# Tuning a nanobody against a bacterial cytidine deaminase

The target is a bacterial cytidine deaminase, an enzyme that converts cytidine to uridine. The binder is a 113-residue nanobody.

Target sequence: MNPEYQPLVDAARAALPLAQARYSGFRVAAALLCGDGTIVTGINVECSSYGGTICAERSALVGALSQGKSGFRAIAIATETEGPTMPCGICRQLLHDYAPGATVIAAGSNATAITTLRELLPHAFTL

Starting nanobody: EVQLVESGGGVVQPGGSLRLSCVASRISSFFLLNAWYRQTPGNQRDWLATIVGDSLTSYADSVKGRFTVSRDNAKNTVYLQMNSLRPEDTALYYCRDLVNDYWGQGTLVTVSS

Computed backbone of the complex, before any changes:
């Protein structure tokens, strides 16, 4: 366990009941720590057109950007699985674009993994 | 490069209080996700408290109700207020930037009569 990250993980977990996982039942929530010290949460939102599904970390980032937030330092991702679930490739690239130095905390029910965006996407595409 | 500097340690009697400070020398945003730890000789560092942003905190059971973590954004400073100190609180106290994994050099707290 990594108790030092628990407050951000708990913020993500508190958002889990809001997740819109109507097709899979696989609920994900995220809590994004912004540069001004605020936390913006996000949930996955599934779409019947499978390419239209929005992951929790993207939902949080888009919401934070729409509120004028910046300087993202960390993101916690909470799932109901026993082990942690890492961001998908699309979310890794999007987080790299807006939060390249952020710490990523992925928490399942029984285990937590701590890493960075740089470790998750070490040779990120850049323009 | 970020330097974290702890201060405020010293010798205090059981039941006393101390306030530790942790200052970052270069970047104000480094204090958005911070923790305090302590270490006794021959042991690993024990997590004590975390502060996230301005107000989200968590504490180890051993210090809950006695220790309070807080921060002052204008001063780039994180504090650990330690009340009702006990001899077993004697340790070297460290702050940590959890985002960048930087540690300070520690400040010594000794609780003895």
């Amino acid at each position: 366990m990594n108790p030092e990250y628990q407050p951000l993980v708990d913020a993500a977990r508190a958002a889990l009941p809001l997740a819109q996982a109507r097709y899979s039942g696989f609920r994900v929530a995220a809590a994004l720590l912004c540069g001004d010290g605020t936390i913006v949460t996000g949930i996955n939102v599934e779409c019947s057109s499978y390419g239209g599904t929005i992951c929790a970390e993207r939902s949080a980032l888009v919401g934070a950007l729409s509120q004028g937030k910046s300087g993202f330092r960390a993101i916690a991702i909470a799932t109901e699985t026993e082990g942690p679930t890492m961001p998908c490739g699309i979310c890794r690239q999007l987080l790299h674009d807006y939060a390249p130095g952020a710490t990523v905390i992925a928490a399942g029910s029984n285990a937590t993994a701590i890493t960075t965006l740089r470790e998750l996407l070490p040779h990120a595409f850049t323009l | 490069e970020v330097q974290l500097v702890e201060s405020g340690g010293g010798v205090v009697q059981p039941g006393g209080s101390l306030r530790l400070s942790c200052v970052a020398s270069r970047i104000s945003s480094f204090f958005l996700l911070n923790a305090w730890y302590r270490q006794t000789p021959g042991n690993q560092r024990d997590w004590l408290a975390t502060i996230v942003g301005d107000s989200l905190t968590s504490y180890a059971d051993s210090v809950k109700g006695r220790f309070t973590v807080s921060r002052d954004n204008a001063k780039n400073t994180v504090y650990l207020q330690m009340n009702s100190l006990r001899p077993e609180d004697t340790a070297l106290y460290y702050c940590r930037d959890l985002v960048n994994d930087y540690w300070g050099q520690g400040t010594l707290v000794t609780v003895s009569s």

The site comprises the target's N-terminal helix (including P3, E4, Y5, P7 and L8), neighbouring strands (L33, G37, I39, R73, A74, T103, I105) and a short loop (G35, D36). Numbering is sequential along each chain, not by an antibody scheme.

All structures and binding outcomes here are computed, not measured. Each mutant is built from and compared with the incumbent, the best design so far. Replacements are always in the binder.

## V52→Y

Binder V52, in CDR2, rests against target P7 and L33. Is the tyrosine mutant worse at binding than the starting design?

Result: Yes, it is predicted to be far worse. No reliable complex emerges, probably because the ring is too bulky for valine's space.

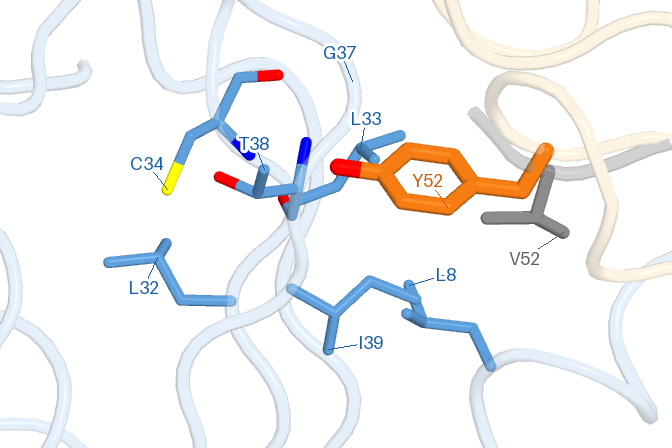
V52→Y overlaid on the earlier pose near target L8, L33 and I39, with the old side chain gray, the new one orange and target residues blue. Here and below, any dashes link polar atoms that lie close in one sampled model; the text goes by what most predictions agree on, which may be fewer bonds.

## L33→F

Binder L33, in CDR1, touches target Y5. How does phenylalanine fare here?

Result: It fares far better in the prediction and becomes the incumbent. The ring keeps Y5 and reaches target L8, L33, A74 and I105, apparently filling a hydrophobic hollow that leucine leaves partly empty.

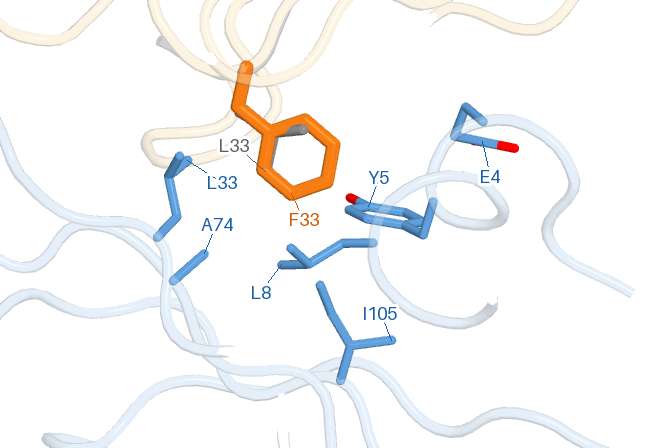
L33→F among target Y5, L8, L33, A74 and I105.

## L98→T

Binder L98, in CDR3, lies against target E4 and Y5. Threonine would impair recognition: true?

Result: Not true; predicted recognition stays about steady, and the incumbent remains. T98 keeps both contacts and hydrogen-bonds to E4, which gains other binder neighbours too. Losses may offset this: binder F33 leaves target I105, and binder V99 loses its backbone hydrogen bond to target T103.

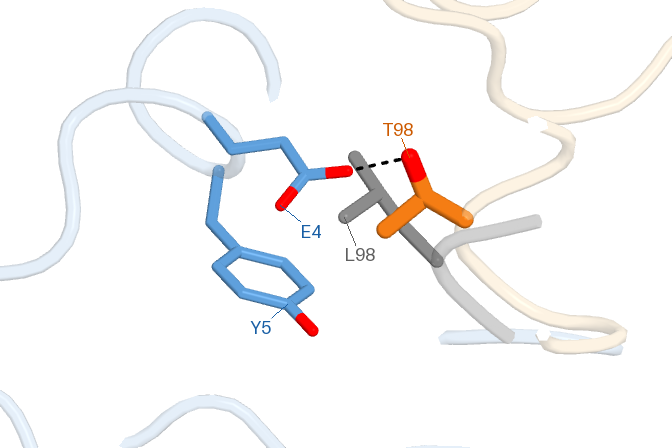
L98→T beside target E4 and Y5.

## F33→K/D54→L

Binder F33 occupies the hollow, while D54 in CDR2 touches target G37 and shares a backbone hydrogen bond with it. How does this mutant bind?

Result: It is predicted to bind far more weakly, with no dependable placement. Burying lysine's charge would be costly, but the two replacements cannot be separated.

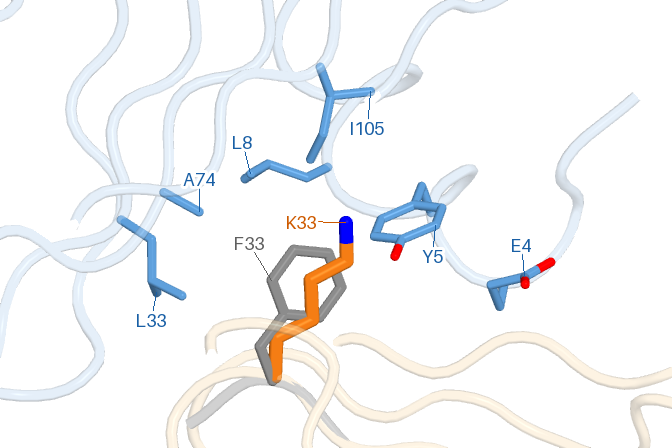
F33→K overlaid on the earlier pose near target Y5, L8, L33 and I105.

## A35→H

Binder A35, in CDR1, only grazes target E4. True or false: histidine would cost some binding.

Result: True; the predicted loss is large, and the binding arrangement becomes uncertain. Alanine's light contact may conceal a space too tight for a ring.

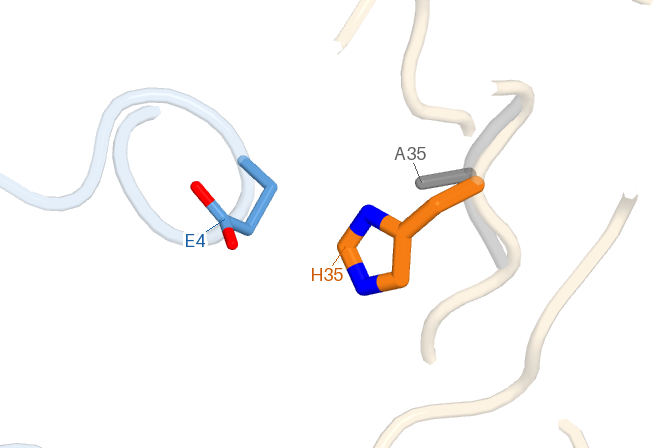
A35→H overlaid on the earlier pose near target E4.

## G53→F/D54→E

Binder G53, in CDR2, brushes target L33 and G37, and D54 bonds to the G37 backbone. Is this mutant worse than the incumbent?

Result: Yes, far worse by prediction. F53 touches G37, but E54 holds no lasting contact and binder F33 loses target I105. Either replacement might distort the turn.

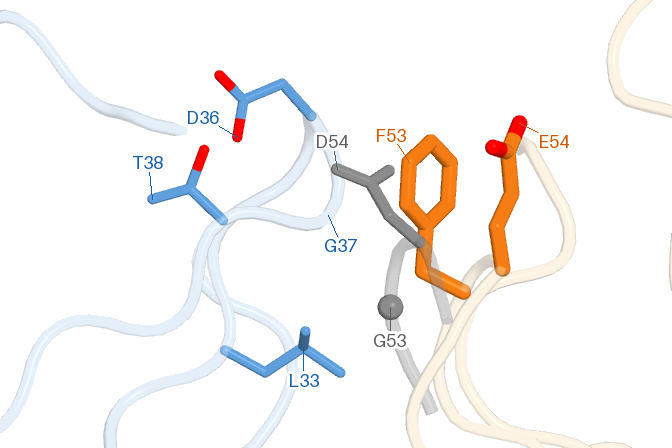
G53→F/D54→E near target L33, D36, G37 and T38.

## L98→K

Binder L98 meets target E4 and Y5. How does lysine fare beside that glutamate?

Result: It fares far worse in the model. K98 forms a salt bridge with E4 and a hydrogen bond to Y5, but binder R96 loses its own bridge to E4, and binder F33 loses target L8 and I105. The new charge seems to displace an existing partner.

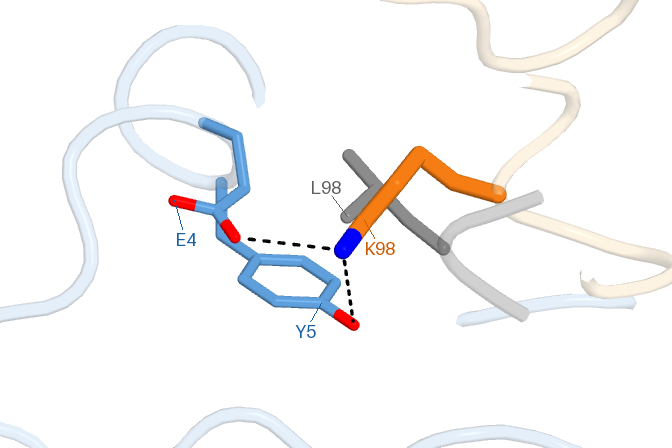
L98→K beside target E4 and Y5.

## L32→E

Binder L32, in CDR1, leans on target G35 and R73. Glutamate would impair recognition: true?

Result: True, predicted recognition is impaired. E32 bridges to R73 and touches target L33 and G35, but binder D54 loses its backbone bond to target G37. The ion pair may not repay that loss and the cost of partly burying a charge.

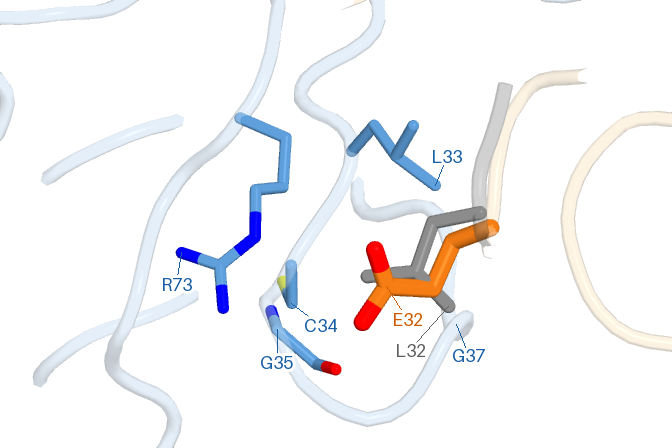
L32→E near target L33, G35, G37 and R73.

## S29→E/G53→L

Binder S29, in CDR1, has only a faint contact with target R73 in the incumbent, and G53 skims target L33 and G37. How does this mutant bind?

Result: Far more weakly, the prediction says, and no convincing complex forms. Crowding at position 53 is plausible, though neither replacement is isolated.

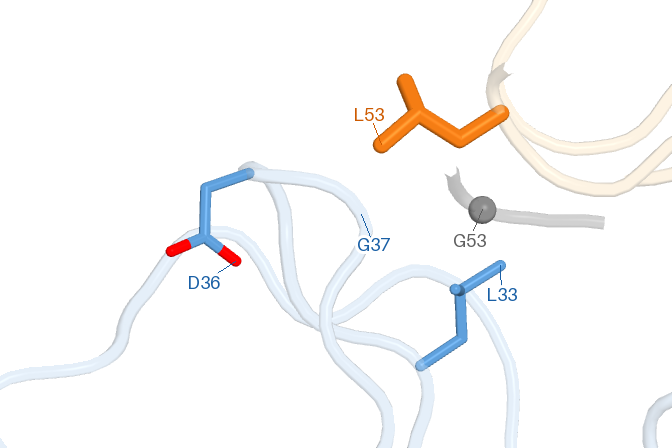
G53→L near target L33, D36 and G37.

## S29→L

Binder S29 sits just within reach of target R73. True or false: leucine would cost some binding.

Result: False; predicted binding is roughly retained, and the incumbent stays. L29 makes no persistent contact, suggesting that this position contributes little.

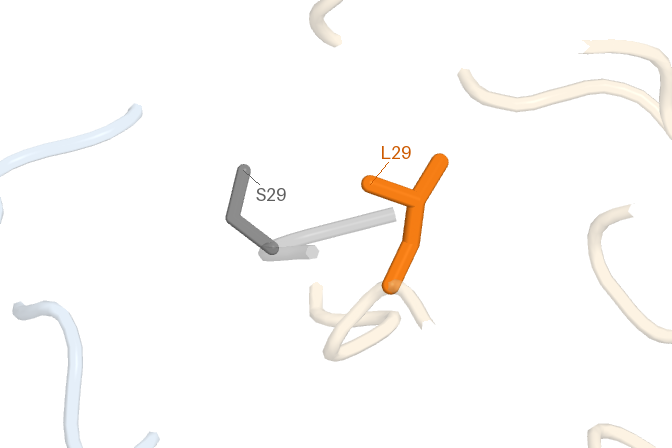
S29→L with the old binder overlaid on the new pose and no target residue close enough to draw.

## G53→F

Binder G53 lightly touches target L33 and G37. Is phenylalanine worse here when D54 is left alone?

Result: Yes, predicted binding is far worse, with no trustworthy placement. This replacement is enough to do the damage. The turn probably needs glycine's smallness or backbone freedom, which fits both earlier mutants at this position.

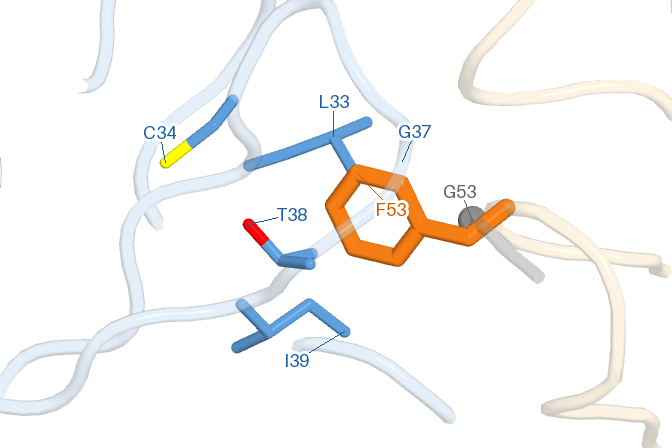
G53→F overlaid on the earlier pose near target L33, G37 and I39.

## S29→N

Binder S29 grazes target R73. How does another small polar residue fare?

Result: It fares about equally in the model, so the incumbent stands. N29 also grazes R73. Binder D54 loses its backbone bond to target G37, so that bond alone seems not to decide the outcome.

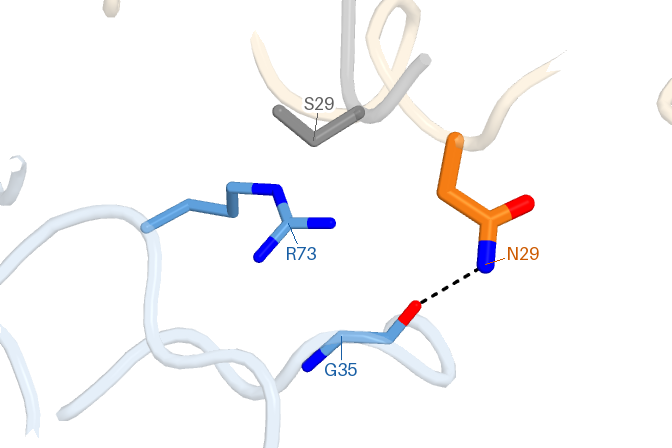
S29→N near target G35 and R73.

## F33→W/A35→Y

Binder F33 fills the hollow beside target Y5 and L8, and A35 skims target E4. Enlarging both would impair recognition: true?

Result: True, predicted recognition is severely impaired, and no clear complex emerges. Overcrowding is likely, but since a ring at position 35 already fares badly alone, tryptophan cannot be judged separately.

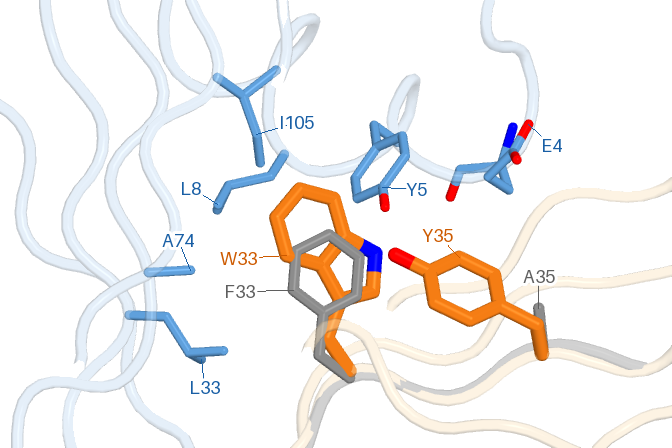
F33→W/A35→Y overlaid on the earlier pose near target E4, Y5, L8 and I105.

## S29→F/F33→M

Binder S29 is at the fringe by target R73, while F33 reaches target Y5, L8, L33, A74 and I105. How does this mutant bind?

Result: It is predicted to bind more weakly. F29 finds no stable partner, M33 keeps only target Y5 and L33, and the backbone bond from binder D54 to target G37 disappears. Poorer filling of the hollow is a likely cause, though methionine is not tried alone.

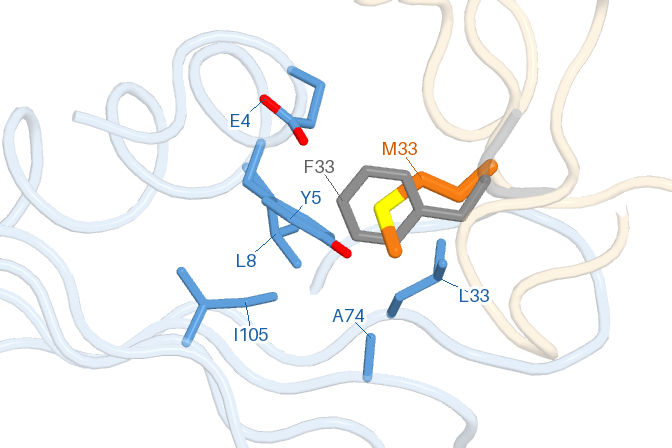
F33→M among target Y5, L8, L33, A74 and I105.

## L98→V/N100→D

In CDR3, binder L98 contacts target E4 and Y5, while N100 has no regular partner. True or false: this pair of replacements would cost some binding.

Result: False; the mutant gains predicted binding and becomes the incumbent. V98 keeps both contacts, and D100 forms a salt bridge with target R73. Binder F33 loses target I105, and binder V99 loses its backbone bond to target T103. The new bridge may outweigh these losses, but the credit belongs to the pair.

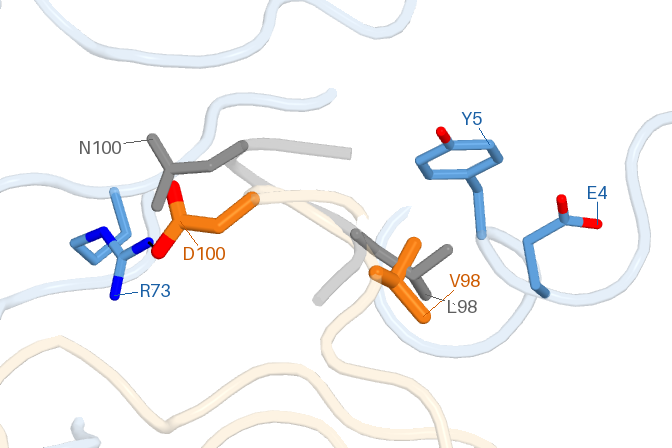
L98→V/N100→D near target E4, Y5 and R73.

## F33→L/V52→I

Binder F33 now touches target Y5, L8, L33 and A74, and V52 touches target P7 and L33. Is this mutant worse than the incumbent?

Result: Yes, far worse in the prediction. I52 adds target L8, but binder L33 reaches only target E4 and Y5. Undoing the earlier phenylalanine gain probably matters, although isoleucine's share is unknown.

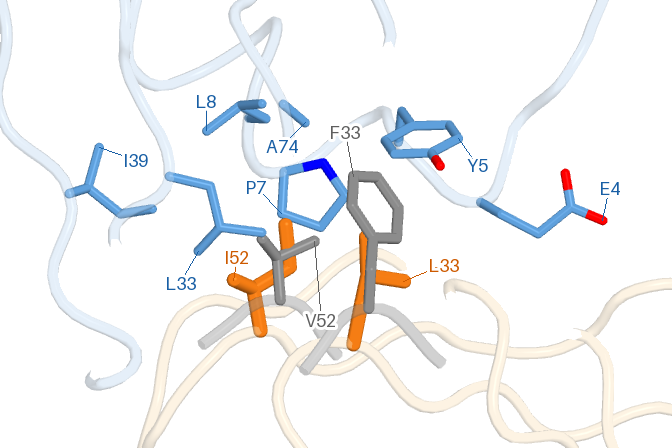
F33→L/V52→I among target E4, Y5, P7, L8 and L33.

## T50→S/L56→P

In CDR2, binder T50 hydrogen-bonds to the target E4 backbone and touches E4 and P7, while L56 covers target P7 and I39. How does this mutant fare?

Result: It fares worse by prediction. S50 preserves threonine's contacts, but P56 keeps only I39, and binder F33 shifts from target A74 toward E4. Thinner coverage of P7 may be responsible, though neither replacement is tested alone.

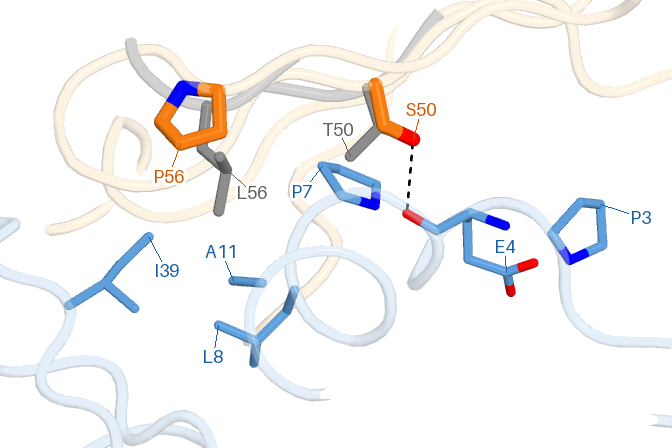
T50→S/L56→P near target E4, P7 and I39.

## V99→L

Binder V99, in CDR3, only brushes target R73, A74 and T103. Leucine would impair recognition: true?

Result: Not true; predicted recognition improves, and this mutant becomes the incumbent. L99 settles against all of these residues, although binder F33 loses A74. The longer side chain apparently closes a gap that valine leaves open.

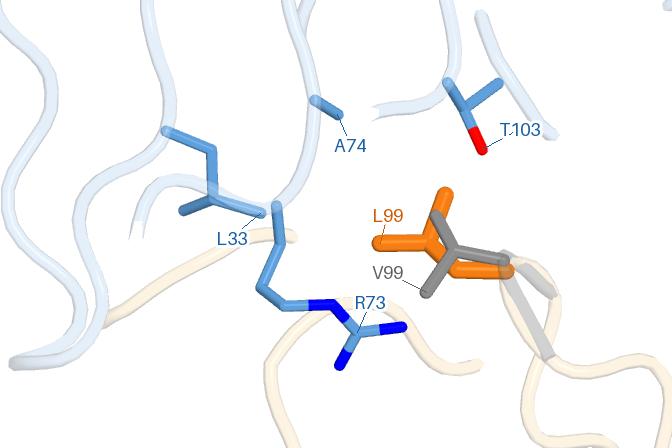
V99→L near target L33, R73, A74 and T103.

## The resulting design

The best design overall carries L33→F/L98→V/V99→L/N100→D. It is predicted to bind far better than the start, and its interface is modelled with confidence.

Final nanobody: EVQLVESGGGVVQPGGSLRLSCVASRISSFFLFNAWYRQTPGNQRDWLATIVGDSLTSYADSVKGRFTVSRDNAKNTVYLQMNSLRPEDTALYYCRDVLDDYWGQGTLVTVSS

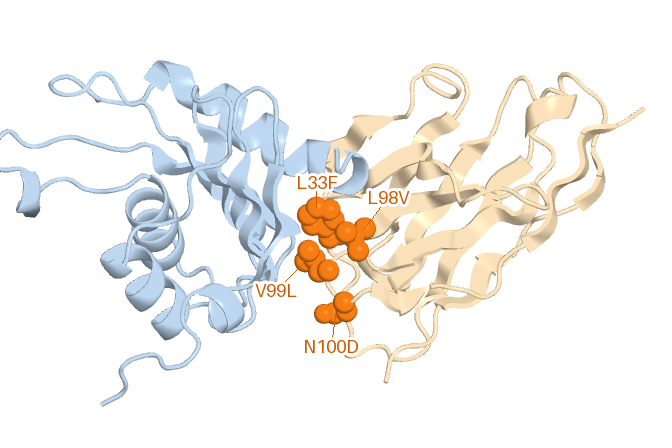
The whole final complex, with the target pale blue, the binder pale orange and side chains that differ from the start as orange spheres.

## What this target wants

The predictions favor hydrophobic coverage of the target's N-terminal helix. Phenylalanine at binder position 33, against target Y5 and L8, gives the clearest gain. Binder V52 and L56 cover target P7 and the adjacent strands, helped at P7 by S58, while framework W47 lies over target P3 and E4.

Around target E4, they favor keeping the binder's R96 salt bridge and T50 hydrogen bond, with an uncharged residue at 98. Around target R73, they favor leucine at binder positions 32 and 99, and aspartate at 100, which is tested only alongside V98.

They disfavor bulky replacements for binder A35 and G53, tyrosine at 52, and giving up the phenylalanine at 33. Binder position 29 accepts leucine or asparagine without benefit. Lysine at 98 and glutamate at 32 each gain a salt bridge yet lower predicted binding, so a new charge pair should be weighed against the contacts it displaces.